# Mutations in a nanobody against a bacterial PIN domain nuclease

Our target is a bacterial PIN domain nuclease: MNYLVDTHYLLWSLFSPENIGDKVKGILTKPQSIKFVSQITFWEISLKYSLGKLELSGITPSQLLLETEKAGYVIQEMHSEDLASFWQLPVMAGHRDPFDRLLIWQCMRHKLTFVSADKRAKDYCQHGLLLAE

Our starting nanobody, numbered sequentially and not by an antibody scheme, is: QVQLVESGGGLVQAGGSLRLSCAASESISSLHAIGWFRQAPGPEREFVATISLKSGRTYYRNSVKGRFTISRDNAKNTVYLQMNNMKPEDTAVYYCAALKGIGFFDEDEFDYWGQGTQVTVSS

A model of the two together, with the target as the first chain:
């Protein structure tokens, strides 16, 4: 099973595992599962860190990238075609975060099962999003 | 479910000081952060200050840096916003908000919100 985690689940798995429910914790700890994190997640983290909108317990986003790889995550590349085709993702009322929408699009294009705290992600299942439950 | 109750709002003269309190229904040491946001007439709440409850580090909006101080008292489960040298543009409803786990200090990321306390700065 190939999973892609959103930014919240990445951060929670590394810093706040008590915030993760038992089902998702089971997914993230399965030895047969491949857990991906998007390159765009690190851009979002680095941006928010630079703006003083994220604290990483004394490490930098560059160090977080190393810790993410040590934790067994595979970095999912964002290909130019994924970015250029993003216009094809249906617009959902009230779902405005471009980082979250781009992660959803990447999951759909690469048939990754999305592990997300975003309550709005389920609205994309009718368009082919695989969502972890 | 964390409940947050703000207090200490009111009317203050320009140049004056006011201290807001945010009392939490559970130990604040179990939370990642508590922050203050404010809303003047307009569509969005504006970030004011955040304190990390894991590290004690503080983060401020540039326009309040040096005038406002966020602090905590773990024994009272309370976070404070000391507002000094207040200006008319500080007039707003002030909200405290909490992050349970690590997350961004953006308005839409905070899990729990108080009901707000009015702060009015007269000239």
């Amino acid at each position: 099973m190939n999973y892609l985690v959103d930014t919240h689940y990445l951060l929670w798995s590394l810093f706040s595992p008590e915030n993760i429910g038992d089902k998702v914790k089971g997914i993230l700890t399965k030895p047969q599962s491949i857990k991906f994190v998007s390159q765009i997640t690190f851009w979002e983290i680095s941006l928010k860190y630079s703006l003083g909108k994220l604290e990483l317990s004394g490490i930098t986003p560059s160090q977080l990238l190393l810790e993410t790889e040590k934790a067994g995550y595979v970095i999912q590349e964002m290909h130019s075609e994924d970015l250029a085709s993003f216009w094809q993702l249906p617009v959902m009322a009230g779902h405005r975060d471009p980082f979250d929408r781009l992660l959803i699009w990447q999951c759909m294009r690469h048939k990754l099962t999305f592990v997300s705290a975003d309550k709005r992600a389920k609205d994309y299942c009718q368009h082919g999003l695989l969502l972890a439950e | 479910q964390v409940q947050l109750v703000e207090s200490g709002g009111g009317l203050v003269q320009a140049g004056g000081s006011l201290r807001l309190s945010c009392a939490a229904s559970e130990s604040i040491s179990s939370l990642h952060a508590i922050g203050w946001f404010r809303q003047a007439p307009g569509p969005e709440r504006e970030f004011v200050a955040t304190i990390s409850l894991k590290s004690g580090r503080t983060y401020y909006r540039n326009s309040v840096k040096g005038r406002f101080t966020i602090s905590r008292d773990n024994a009272k489960n309370t976070v404070y916003l000391q507002m000094n040298n207040m200006k008319p543009e500080d007039t707003a409803v002030y909200y405290c908000a909490a992050l349970k786990g690590i997350g961004f200090f953006d308005e839409d990321e905070f899990d729990y919100w108080g009901q707000g306390t009015q702060v009015t700065v007269s000239s």

Every structure and binding effect here is computed, not measured.

1. We begin with I102S, in CDR3. After this mutation, the binder is predicted to hold the target far more loosely than the running best, our starting design. Ile102 rests against the target's Leu11, Trp12, Phe15 and Leu56, while its backbone hydrogen-bonds to Trp12 and Ser16. The mutant has no reliable bound structure, so we can only infer that serine is too small and polar to cover this hydrophobic patch. We keep isoleucine.

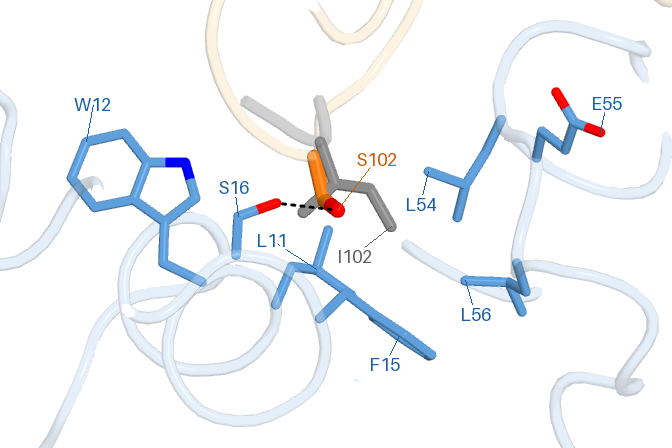
I102S, with the old side chain in gray, the new one in orange, and target residues including Leu11, Trp12 and Phe15 in blue. Each close-up shows one of several predicted models, with close polar atoms joined by dashes; a bond that most other predictions lack is treated as absent in the text.

2. The S52K mutant, in CDR2, shows greatly reduced predicted binding. The binder's Ser52 lies against the target's Glu55, so you might expect a lysine to form a salt bridge. Yet the mutant cannot be placed on the target with any certainty. Perhaps there is no room for so long a side chain, whatever its charge. The running best stands.

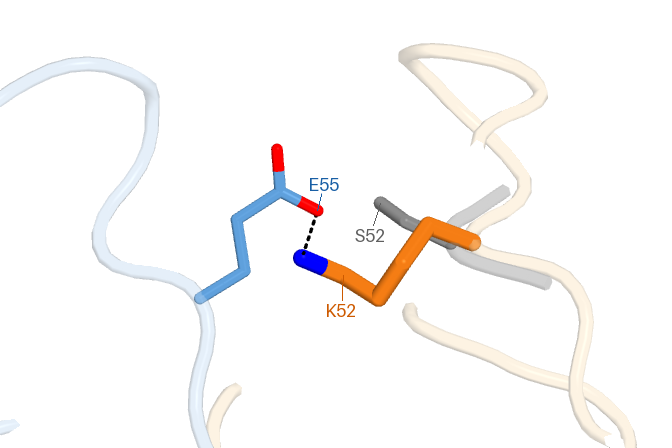
S52K beside the target's Glu55.

3. For I102W, the computed verdict is lower affinity. Tryptophan keeps isoleucine's contacts with the target's Leu11, Phe15 and Leu56, reaches Glu55 and Ser57, and hydrogen-bonds to the Glu55 backbone. But it gives up the packing against Trp12 and the backbone hydrogen bond to Ser16. The large ring probably fits the patch less well, even though it reaches farther. Isoleucine stays.

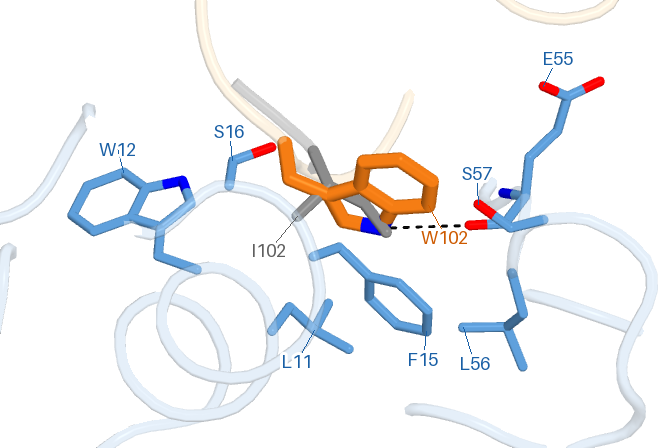
I102W among target residues including Leu11, Trp12, Phe15, Glu55 and Ser57.

4. Now look at S52A. The prediction is that it enhances binding. Alanine sits against the target's Glu55 just as serine does, and the binder's nearby Ser55 actually loses its hydrogen bond to that glutamate, so the contacts don't explain the gain. One possibility, consistent with the lysine result, is a tight spot that suits a small side chain and has no use for a hydroxyl. We carry S52A forward in the running best.

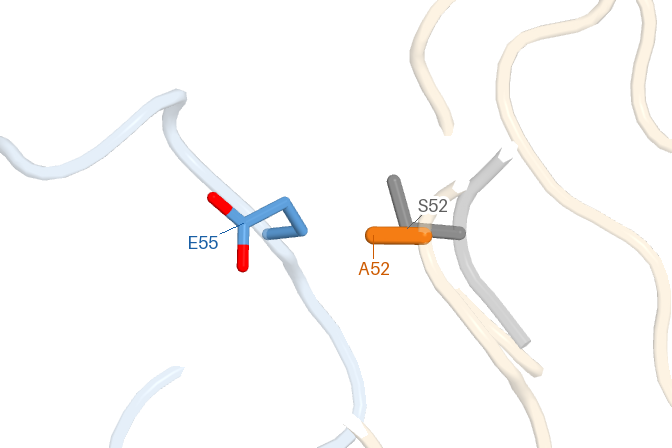
S52A next to the target's Glu55.

5. After F105M, in CDR3, the binder is expected to grip more loosely than the running best does. Both side chains lie against the target's Lys53 and Leu54, and the main-chain hydrogen bond with Lys53 survives. Methionine, however, loses the ring's contact with Glu55. Elsewhere, the binder's Arg57 loses its salt bridge to Glu55, and Ile102 lets go of the target's Ser16 and Leu54. The rigid ring may help position its neighbours, and we retain it.

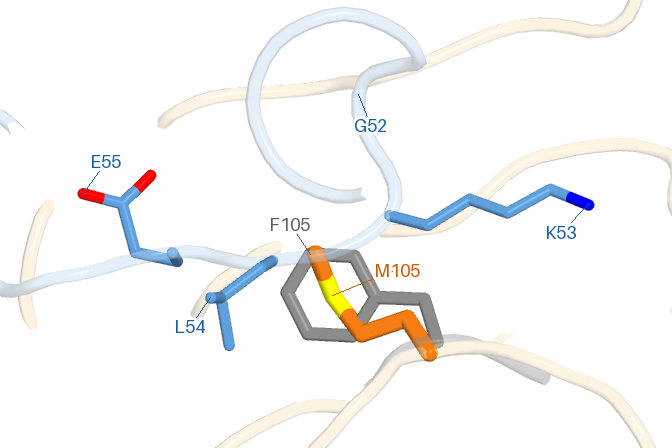
F105M alongside the target's Gly52, Lys53, Leu54 and Glu55.

6. The G103E mutant shows much weaker modelled binding. Gly103, in CDR3, only grazes the target's Lys53 and Leu54. Glutamate adds a hydrogen bond to the target's His8, but the binder's neighbouring Ile102 loses its contacts with Ser16 and Leu54. Glycine may permit a loop shape or a close approach that a bulky, charged residue cannot. We leave glycine in place.

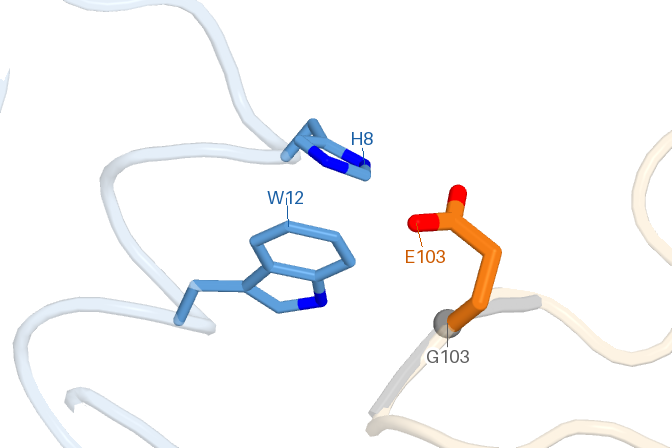
G103E with the target's His8 and Trp12.

7. For I102V, the computed verdict is about the same affinity. Valine still touches the target's Leu11 and Phe15 and keeps the backbone hydrogen bonds to Trp12 and Ser16, though the packing against Trp12 and Leu54 goes. Like isoleucine, it is hydrophobic and branches at the beta carbon, which may be enough to seat the loop. With no clear gain, the running best keeps Ile102.

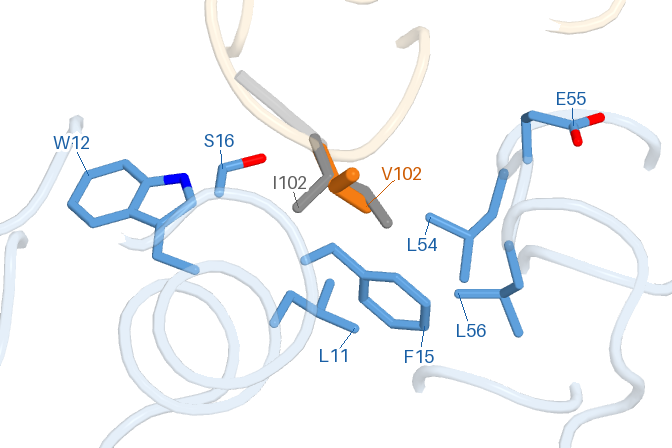
I102V facing target residues including Leu11, Trp12, Phe15 and Ser16.

8. Consider F104N, also in CDR3. The prediction is a large loss of binding. Phe104 nestles among the target's Thr7, Glu44, Lys48 and Leu54. Much of that sounds polar, but remember that even charged side chains have carbon stems on which a ring can rest. Asparagine yields no dependable complex, plausibly because a small amide cannot replace that broad nonpolar surface. Phenylalanine stays.

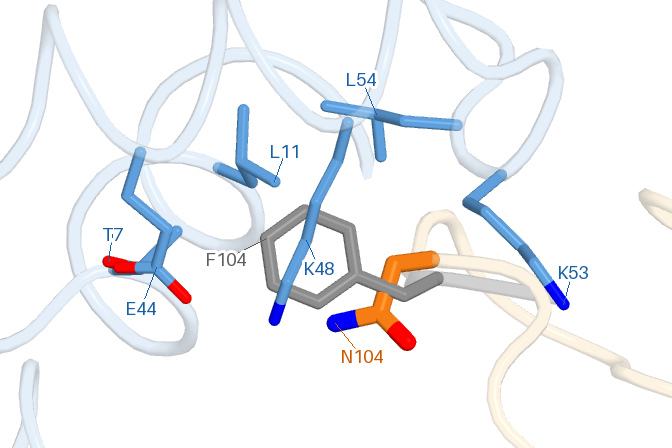
F104N amid target residues including Thr7, Glu44, Lys48 and Leu54.

9. After F104L, the predicted hold on the target is far looser than that of the running best. Here too the bound arrangement is uncertain, so we have no new contacts to inspect. Leucine preserves hydrophobicity, so together with the asparagine result, this suggests that the site needs the size and flat shape of the ring. We discard the mutation.

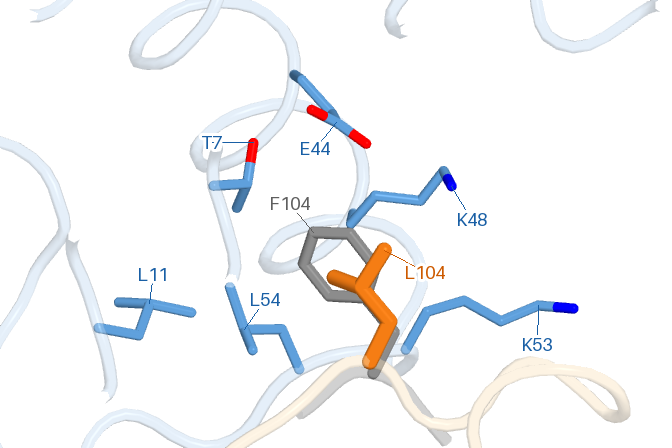
F104L with the target's Thr7, Leu11, Glu44, Lys48, Lys53 and Leu54.

10. The R57N+F105Q mutant shows sharply reduced predicted binding. In CDR2, Asn57 touches and hydrogen-bonds to the target's Glu55, but arginine's salt bridge is gone. In CDR3, Gln105 keeps its packing and main-chain bond with the target's Lys53 while losing Leu54 and Glu55. The binder's Ile102 also loses Leu54, although its Ser55 regains a hydrogen bond to Glu55 and its Phe104 reaches the target's Ile45. The lost charge, the lost ring or both could be responsible. Neither mutation is kept.

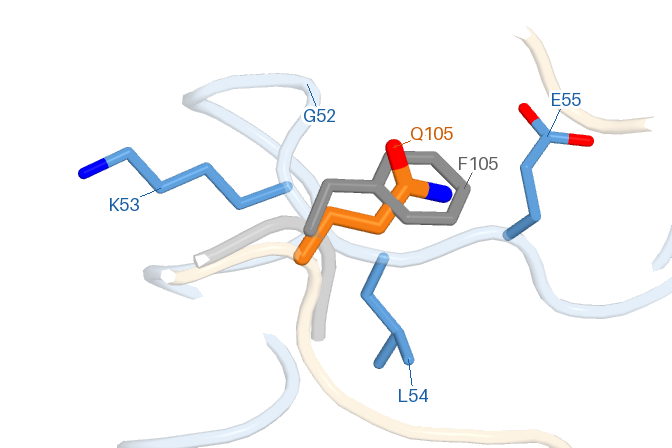
F105Q against the target's Gly52, Lys53, Leu54 and Glu55.

11. For I102L, the computed verdict is reduced affinity. Like valine, leucine contacts the target's Leu11 and Phe15 and stops packing against Trp12 and Leu54. Unlike valine, it also loses the backbone hydrogen bond to Ser16. Taken with serine and tryptophan, this suggests a preference for a hydrophobic, beta-branched side chain, since merely moving the branch carries a cost. We stay with isoleucine.

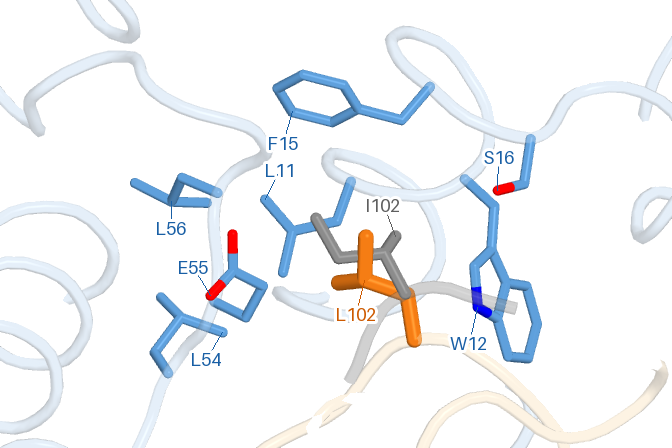
I102L near target residues including Leu11, Trp12, Phe15 and Ser16.

12. Now take G101L+E109D, both in CDR3. The prediction is stronger binding. Gly101 only brushes the target's Ser16 and Asn19, whereas Leu101 lies against Trp12 and Asn19. Asp109, though shorter than glutamate, preserves the packing and hydrogen bond with the target's His8. The binder's Phe104 now touches His8 too, while Ile102 loses Ser16 and Leu54, so those contacts appear dispensable here. Covering Trp12 with leucine is a plausible source of the gain, but we cannot separate the mutations' contributions. Both join the running best.

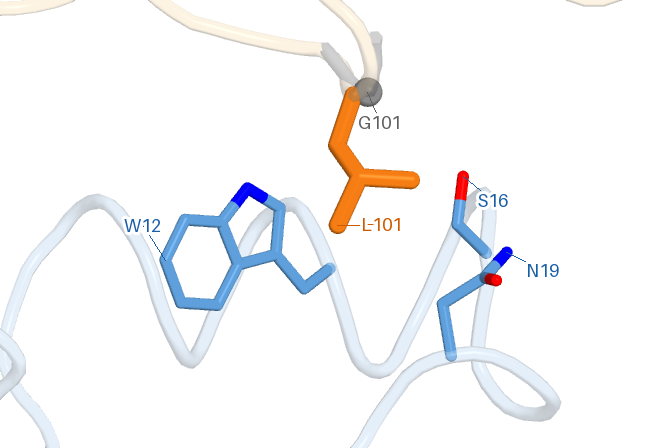
G101L beside the target's Trp12, Ser16 and Asn19.

13. After S55N, in CDR2, the binder is predicted to hold on about as tightly as the running best does. Ser55 scarcely reaches the target's Glu55, and the longer asparagine forms a hydrogen bond to it. Such a bond may simply replace one with water, leaving little net benefit. We keep serine.

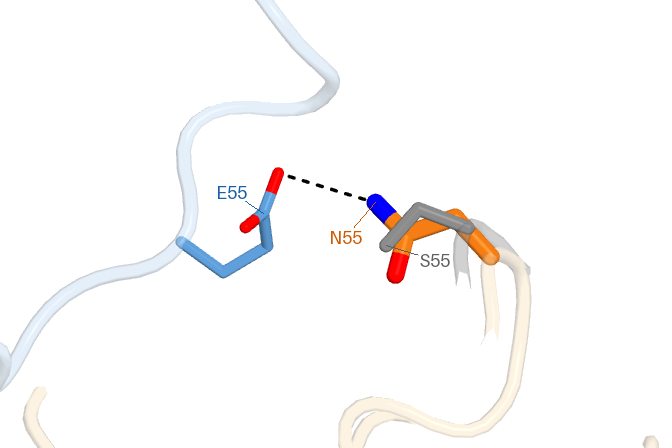
S55N near the target's Glu55.

14. The Y59N mutant, also in CDR2, shows essentially unchanged modelled binding. Tyr59 contacts the target's Gly52 and Glu55 and hydrogen-bonds to the latter. Asparagine keeps the Gly52 contact and bonds instead to the backbone of the target's Leu51, while the binder's Phe105 loses touch with Leu54. The gains and losses may roughly cancel. Tyrosine remains in the running best.

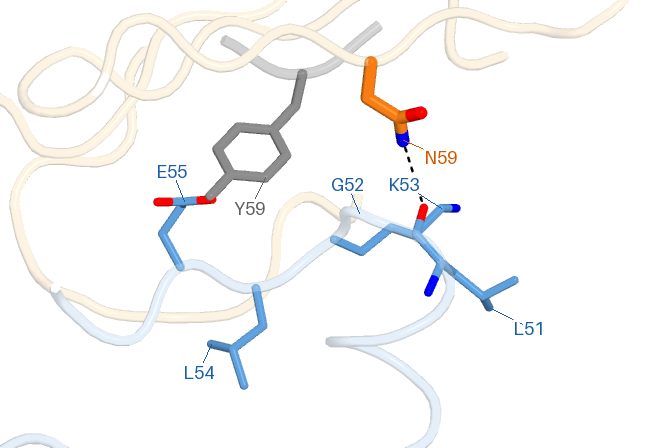
Y59N along the target stretch from Leu51 to Glu55.

15. For S55D+L101T, the computed verdict is weaker affinity. In CDR2, Asp55 replaces a glancing contact with a negative charge close to the target's negative Glu55. In CDR3, Thr101 keeps leucine's contact with the target's Asn19 but loses Trp12. The binder's His32, in CDR1, also comes away from Glu55. Repulsion and lost hydrophobic cover could both contribute, though neither is tested alone. We carry neither mutation forward.

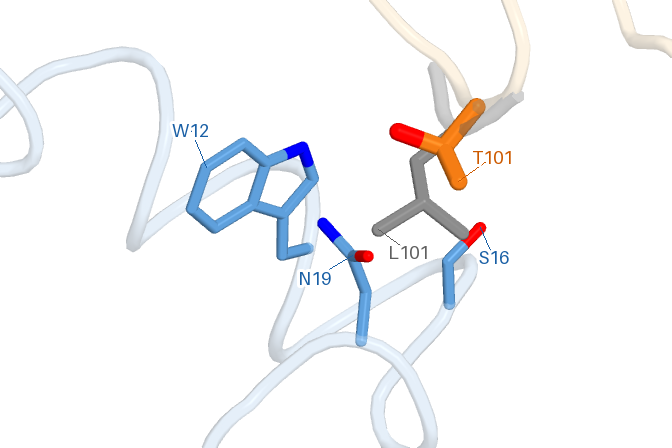
L101T with the target's Trp12, Ser16 and Asn19.

Our best design overall is S52A+G101L+E109D, which has a confidently modelled interface and is predicted to bind better than the start. Its sequence is: QVQLVESGGGLVQAGGSLRLSCAASESISSLHAIGWFRQAPGPEREFVATIALKSGRTYYRNSVKGRFTISRDNAKNTVYLQMNNMKPEDTAVYYCAALKLIGFFDEDDFDYWGQGTQVTVSS

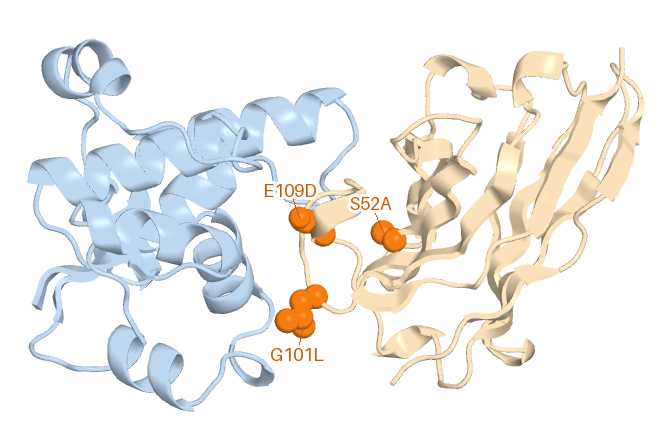
The whole final complex, with the target in pale blue, the binder in pale orange, and the side chains changed by S52A+G101L+E109D as orange spheres.

So what does this target want? The predictions favor a hydrophobic CDR3 with particular shapes: isoleucine or valine at 102 against the target's Leu11 and Phe15, glycine at 103, and phenylalanine at both 104 and 105. The ring at 104 sits among the target's Thr7, His8, Glu44, Lys48 and Leu54, and the ring at 105 follows the loop from Lys53 to Glu55. The binder's Leu101 and Asp109 are favored as a pair, meeting the target's Trp12 and His8 respectively. Its Asp106 forms salt bridges with the target's Lys48 and Lys53, although no mutant tests their importance.

In CDR2, around the target's Glu55, the predictions favor a small alanine at 52 and tolerate asparagine at 55 or 59. The binder's Arg57 supplies a complementary charge, but its contribution is never isolated. The predictions argue against lysine at 52, against serine, leucine or tryptophan at 102, against glutamate at 103, and against giving up the ring at 104 or 105. Less certainly, they also discourage placing a negative charge beside the target's Glu55.